Side-chain swaps in a nanobody against a Methanospirillum DUF3467 protein

The target was a DUF3467 domain-containing protein from Methanospirillum, possibly just one domain of it: MATCTQGIFRYTFHVDPKPDSNFIQFLVNTKMATTYTIGPLTFFRVDTSSSLSIQGMVHDPDIIISTRFSVEDVKEFLSTLYSEYEDNINESGMDEPPGR

The starting nanobody, numbered sequentially along the chain, was: QVQLVESGGGSVQAGGSLRLSCAASGNVRSIDVMGWFRQAPGKEREGVAALWIGNGFTYYADSVKGRFTVSLDNAKNTVYLQMNSLKPEDTALYYCAAFELEPVGPRHYQVSNSYWGQGTQVTVSA

In silico complex, binder last:
Amino acid sequence: MATCTQGIFRYTFHVDPKPDSNFIQFLVNTKMATTYTIGPLTFFRVDTSSSLSIQGMVHDPDIIISTRFSVEDVKEFLSTLYSEYEDNINESGMDEPPGR
Amino acid sequence: QVQLVESGGGSVQAGGSLRLSCAASGNVRSIDVMGWFRQAPGKEREGVAALWIGNGFTYYADSVKGRFTVSLDNAKNTVYLQMNSLKPEDTALYYCAAFELEPVGPRHYQVSNSYWGQGTQVTVSA
Repeated sequence: MATCTQGIFRYTFHVDPKPDSNFIQFLVNTKMATTYTIGPLTFFRVDTSSSLSIQGMVHDPDIIISTRFSVEDVKEFLSTLYSEYEDNINESGMDEPPGR
Repeated sequence: QVQLVESGGGSVQAGGSLRLSCAASGNVRSIDVMGWFRQAPGKEREGVAALWIGNGFTYYADSVKGRFTVSLDNAKNTVYLQMNSLKPEDTALYYCAAFELEPVGPRHYQVSNSYWGQGTQVTVSA
């Protein structure tokens, strides 16, 4: 689902696997993610120099991407991001998420 | 140093709408997150919606996603909660809250101070 304000789109993407501690650590290490803890909830945010931001909450599969880019460009960005994440897991020997 | 005053509560039939307002005064520039919480009789207080002031990130509890919208009017230092498609289970005392965040590690933040309004009652009848 997307909304638009003055040429800035806010897309909501349902991602699988949902963000977990490994994914957040990958974003912290490789994309300079910032995290916020409010009670039992942990939120994360990435701001890129390409006028694209990612926002979400740990364990919530719905992430928000704000950008001037089209939905097709955002889908390509997400595909690339998850490919980078898979490569990071394989190279680092990082454990699989629980239940795998 | 931050005062929050809620308004807009009331009674409405199921399917109806209400808009809550929370006017902030005092040192409002210190606030990083504003949100809405609710507490029904005999239940624990729960988070409903939140908004990050600086970047516009919003959060909604699963039970209200698609029905409630949180927004900010910077000129009036006022946060709103638009509640649509109200259900009897939305009946509760609704509190506005404001949070200051502090760093506790590299790019990791947590609540350092919180401010609360006195609450406004919302009653939804069948």

All structures and changes in binding below were computed, not measured.

The first variant carried A50V in the binder's CDR2 and was predicted to be a better binder. A50 had made no steady contact, whereas valine reached the target's F43, probably filling space beside that ring. Nearby, the binder's N55 left the target's R45 and hydrogen-bonded to its R10 and Q55 instead. This became the working design.

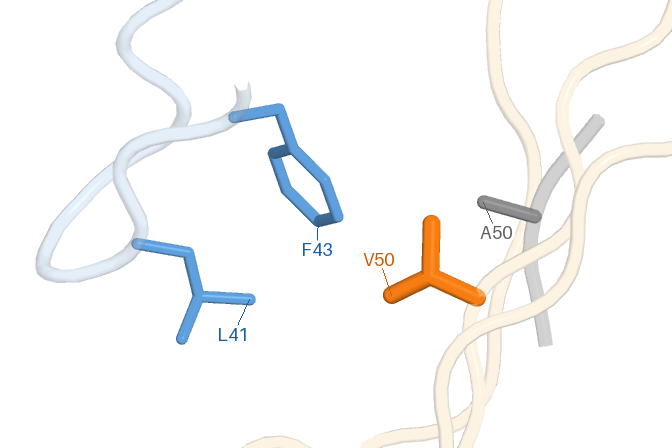
A50V near the target's L41 and F43, with the old side chain in gray, the new one in orange and target residues in blue. Throughout, dashed lines are the polar contacts of just the one model drawn; a bond that most other predictions lack is treated as absent in the text.

N55D, also in CDR2, was compared with the working design, and its computed binding was judged about equivalent. Aspartate formed a salt bridge with the target's R45 but gave up the asparagine's hydrogen bonds to R10 and Q55. That looked like an even trade, and the swap was not kept.

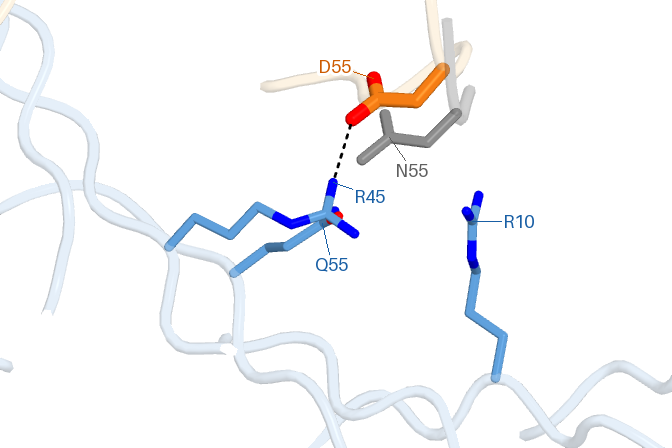
N55D with the target's R10, R45 and Q55.

With N55H and Y59R together in CDR2, predicted binding weakened sharply. Histidine kept the backbone hydrogen bond to the target's R10 and exchanged Q55 for R45. Arginine kept the tyrosine's contacts with the target's F43 and M57, adding a salt bridge to D60 and a hydrogen bond to the backbone of D62. These reasonable-looking contacts did not explain the drop, and the pair was discarded.

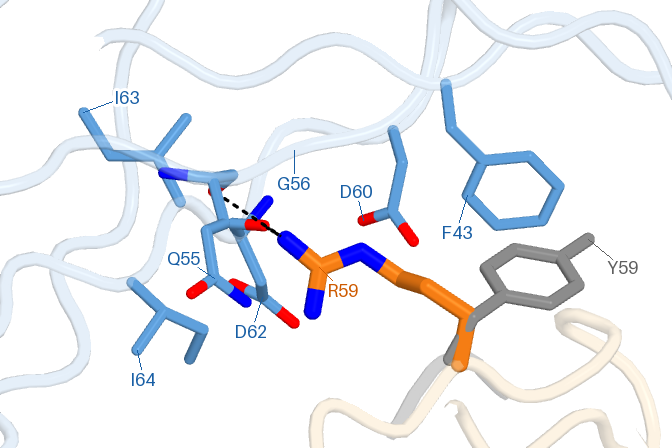
Y59R among target residues including F43, D60 and D62.

After N55D and Y59K, modelled binding was better than that of the working design. D55 now held the target's R10, R45 and Q55 at once. Lysine lay along the target's F43, G56 and M57, formed a salt bridge with D60 and hydrogen-bonded to the backbone of D62.

A lysine's hydrocarbon stem and charged tip suit a greasy patch bordered by acids. Since N55D alone had been neutral, the gain probably came from the lysine or from the two working together. Both swaps were carried forward.

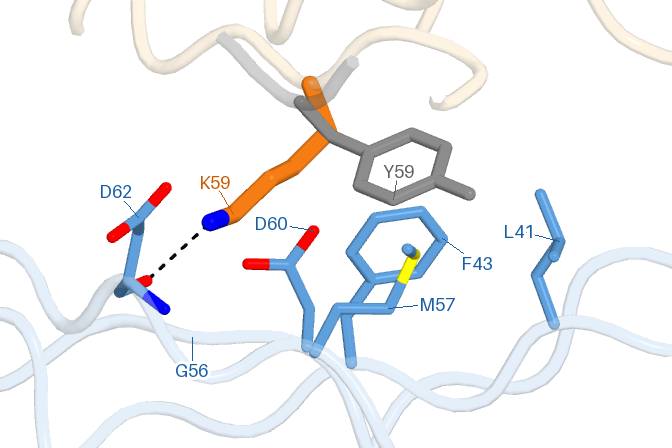
Y59K among target residues including F43, M57, D60 and D62.

The variant with V33E in CDR1 and V111P in CDR3 was predicted to bind far less tightly than the working design. Both valines had rested against the target's I38, and V111 had also made a backbone hydrogen bond with T37. The new complex could not be modelled with confidence. Glutamate puts charge beside a hydrophobic residue and proline lacks a backbone NH, so either could have been responsible. Neither was kept.

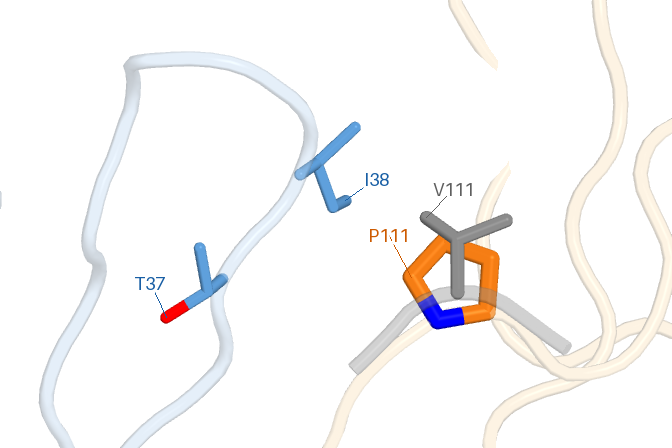
V111P beside the target's T37 and I38.

The variant with F99L and Y109T, both in CDR3, was expected to bind much less avidly than the working design. Leucine still touched the target's I38, although the binder's L101 lost its own contact there. Threonine preserved the backbone hydrogen bonds to the target's T35 and T37 and still met Y36, but no longer reached T34. Two smaller side chains probably left the surface poorly covered, and both were dropped.

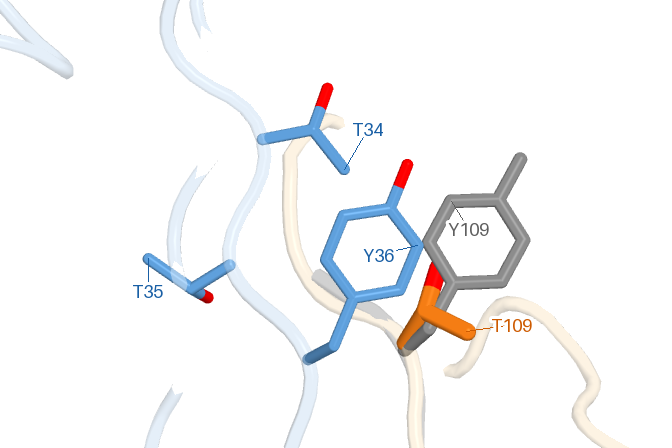
Y109T with the target's T34, T35 and Y36.

Next came F57G in CDR2, a much worse binder by prediction. The phenylalanine had lain over the target's Q55, G56 and I64, and without it no reliable binding arrangement emerged. A glycine in a target strand leaves room for a ring to lie close to the backbone, so losing that cover, perhaps along with some loop rigidity, was the likely cost. F57 stayed.

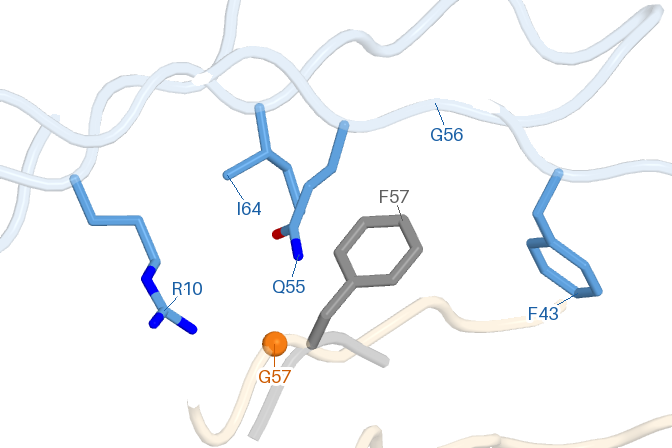
F57G near target residues including Q55, G56 and I64.

W52F in CDR2 and V104T in CDR3 were tested together, and predicted binding came out better. Phenylalanine kept the tryptophan's contacts with the target's Y36 and F43 but let go of I38, as did the binder's L101. Position 104 made no steady contact before or after. The smaller ring may have fitted more comfortably, but the contacts did not explain the gain, and neither swap was tested alone. Both joined the working design.

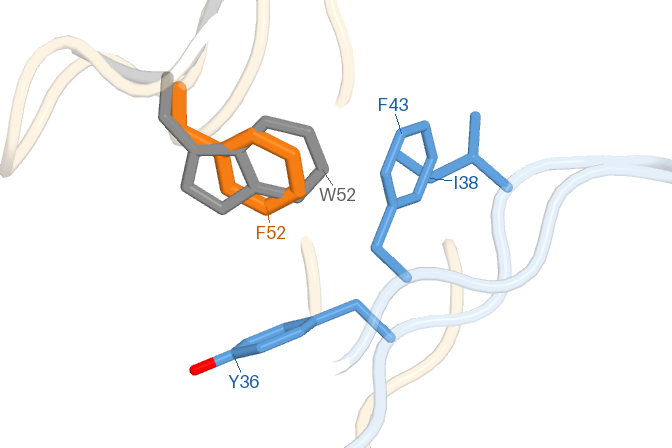
W52F with the target's Y36, I38 and F43.

With K59D in CDR2 and R107L in CDR3, computed binding fell steeply. The lysine had paired with the target's D60, while the arginine had lain along M32, A33 and T34, hydrogen-bonding to M32 and T34. The variant gave no trustworthy model of the complex. Aspartate would probably be repelled by the target's D60 and D62, and leucine has no side-chain hydrogen-bond donors. The working design was unchanged.

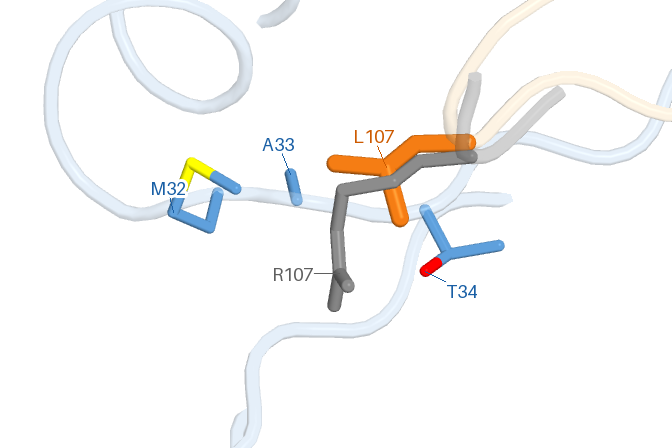
R107L beside the target's M32, A33 and T34.

Predicted binding after F52L and G56Q, both in CDR2, was far worse than that of the working design. Leucine still touched the target's F43 but lost Y36. The binder's G56 had only grazed the target's R10, and glutamine made a backbone hydrogen bond there, while the binder's H108 lost its bond to T37. The missing ring may have mattered, as may the loss of glycine's freedom in a loop turn. Both swaps were set aside.

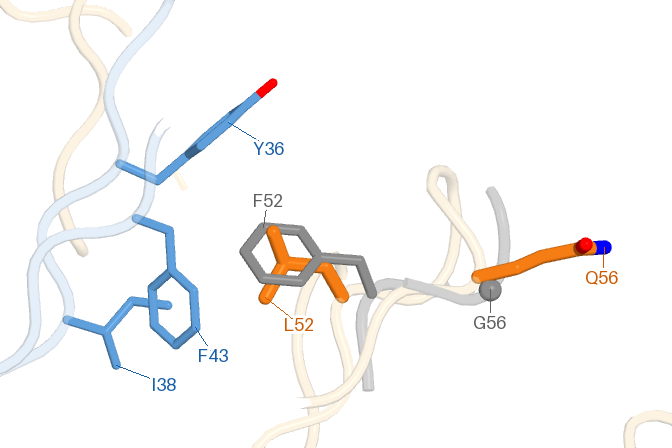
The F52L, G56Q variant, with the target's Y36, I38 and F43 drawn.

The variant combining D55N in CDR2 with H108R in CDR3 was modelled as binding less tightly than the working design. Asparagine kept the hydrogen bond to the target's Q55 but lost R10 and the R45 salt bridge. Arginine only brushed the target's T35 and lacked the histidine's hydrogen bond to T37. Aspartate may have become more useful alongside K59, though the arginine could also have caused the decline. Neither was adopted.

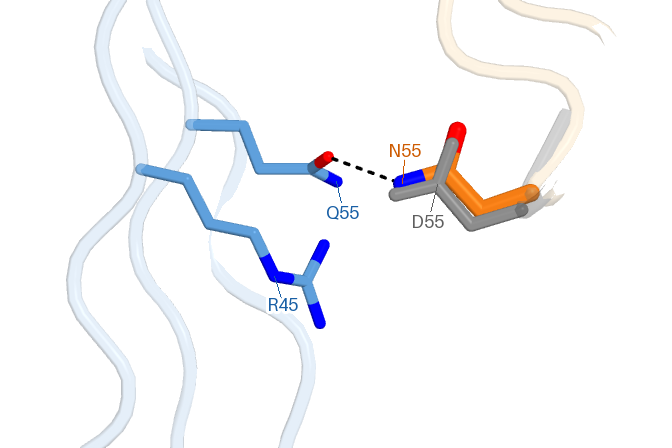
D55N with the target's R45 and Q55.

The variant with D55Q and K59L in CDR2 was predicted to bind far less avidly than the working design. Glutamine lost the aspartate's polar contacts and made only glancing contact with the target's Y36 and R45. Leucine kept the hydrophobic contacts with the target's F43 and M57 but lost G56, D60 and D62. Removing both salt bridges at once was a plausible cause, and the pair was rejected.

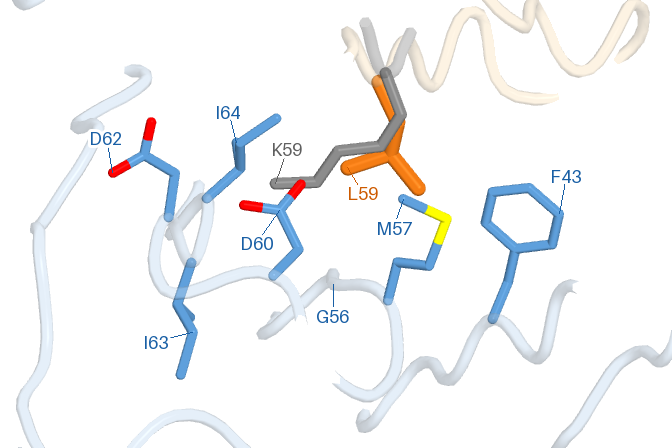
K59L among target residues including F43, M57, D60 and D62.

F52L in CDR2 with L101A in CDR3 made for a much worse binder in the predictions. Both original side chains had pressed against the target's Y36, with F52 also meeting F43. Once both were shortened, the binder could not be placed with confidence. Too little cover for Y36 would fit this result and the earlier F52L variant, though neither isolated the swap. The working design stood.

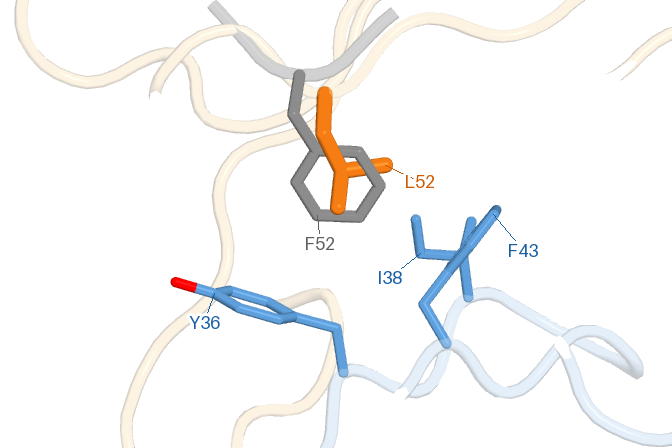
F52L near the target's Y36, I38 and F43.

F57K and K59Y in CDR2 were weighed against the working design, and their modelled binding was judged far worse. The new lysine left the phenylalanine's site and lay against the target's R45, another positive residue. Tyrosine covered the target's F43, Q55 and G56 and hydrogen-bonded to R45, but lost D60 and D62. The binder's D62 also came close to the target's D62, setting acid against acid. Exchanging ring and charge apparently mismatched both sites, and it was not kept.

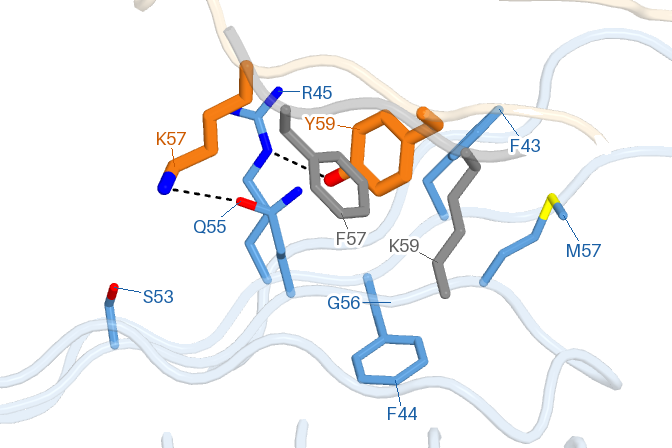
F57K and K59Y among target residues including F43, R45, Q55 and G56.

With V33W in CDR1 and Y109Q in CDR3, expected binding weakened greatly. Tryptophan extended beyond the valine's contact with the target's I38 to Y36 and F43, while the binder's F52 lost both of those partners, suggesting it had been crowded out. Glutamine kept the backbone bonds to the target's T35 and T37 and the Y36 contact but, like threonine earlier, lost T34. Either swap could have hurt, and both were discarded.

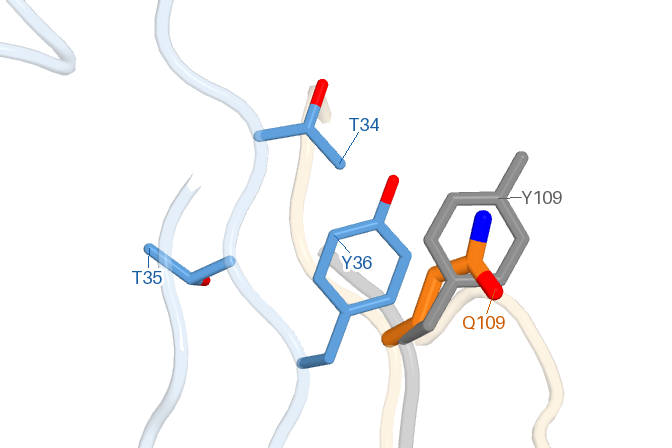
Y109Q with the target's T34, T35 and Y36.

Computed binding after D55S in CDR2 and H108Y in CDR3 was much worse than that of the working design. Serine kept the hydrogen bonds to the target's R10 and Q55 but lost the R45 salt bridge. Tyrosine left the target's T35 and T37 for Q25 and V28, and the binder's R107 shifted from M32 to K31. The lost charge pair and the rearranged CDR3 contacts were both possible causes. Neither swap was retained.

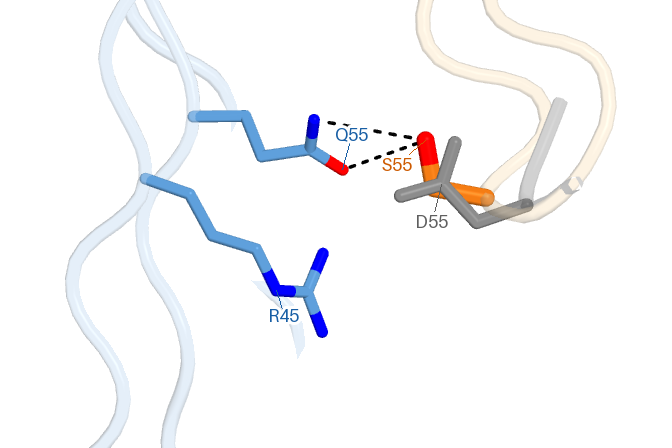
D55S beside the target's R45 and Q55.

The F52H variant, changed only in CDR2, was predicted to bind far less tightly than the working design. Histidine still met the target's Y36 but lost F43, and the binder's H108 lost its hydrogen bond to T37. A smaller, polar ring was probably a poor bridge between two aromatic residues, which fitted the F52L variants, where one contact was lost or no reliable complex formed. F52 stayed.

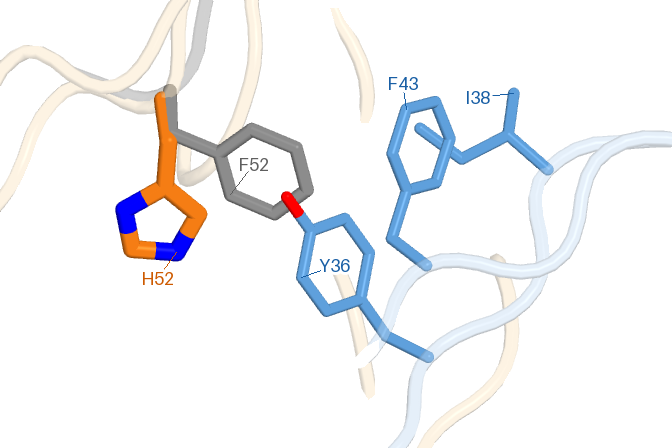
F52H with the target's Y36, I38 and F43.

The H108Q variant, changed in CDR3, was expected to bind about as well as the working design. Glutamine made only slight contact with the target's T35 and lost the hydrogen bond to T37. That bond therefore seemed dispensable, and its loss was unlikely to explain the earlier drops. With no gain, H108 was retained.

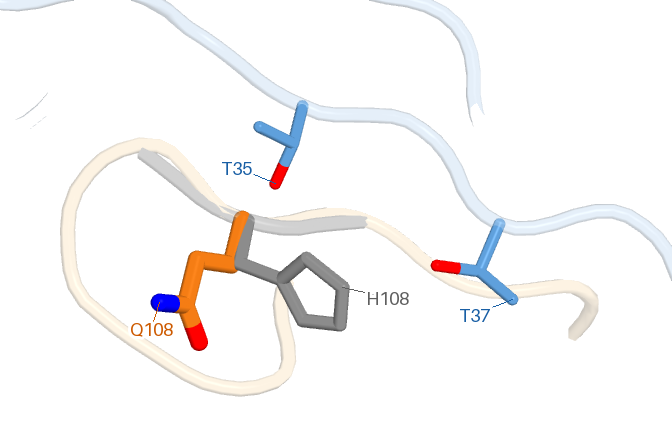
H108Q beside the target's T35 and T37.

The best design overall carried A50V, W52F, N55D, Y59K and V104T. It had a confidently modelled interface and was predicted to bind far better than the starting nanobody: QVQLVESGGGSVQAGGSLRLSCAASGNVRSIDVMGWFRQAPGKEREGVAVLFIGDGFTKYADSVKGRFTVSLDNAKNTVYLQMNSLKPEDTALYYCAAFELEPTGPRHYQVSNSYWGQGTQVTVSA

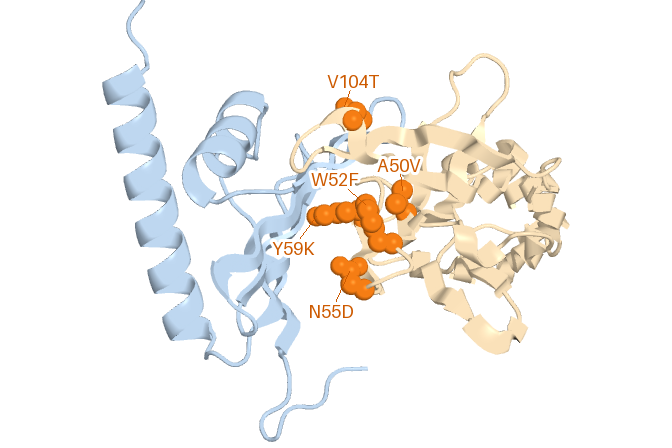
The whole final complex, with the target in pale blue, the binder in pale orange and side chains that differ from the start as orange spheres.

For this target, the predictions favored close hydrophobic cover of Y36, I38 and F43, supplied by the binder's V33, V50, F52, F99, L101 and V111. They also favored a ring at binder position 57, lying over the target's Q55, G56 and I64. Single swaps gave the firmest evidence, supporting valine over alanine at 50, phenylalanine over histidine at 52 and phenylalanine over glycine at 57.

Around that core, they favored matched charges, with the binder's D55 facing the target's R45 and its K59 reaching across F43 and M57 to D60. The framework residue K65 also paired with the target's D60 and D62. In CDR3, the binder's R107, Y109 and V111 bonded backbone to backbone with the target's T35 and T37, and the best design kept the long arginine and the tyrosine ring over neighbouring residues. Position 108 tolerated glutamine.

The predictions disfavored a small or polar residue at binder position 52 and loss of the ring at 57. On weaker evidence from paired swaps, they also argued against charge or bulk at 33, an acid or uncharged residue at 59, smaller side chains at 99, 101, 107 or 109, and proline at 111. Extra contacts alone did not ensure better predicted binding, especially when they came at a neighbour's expense.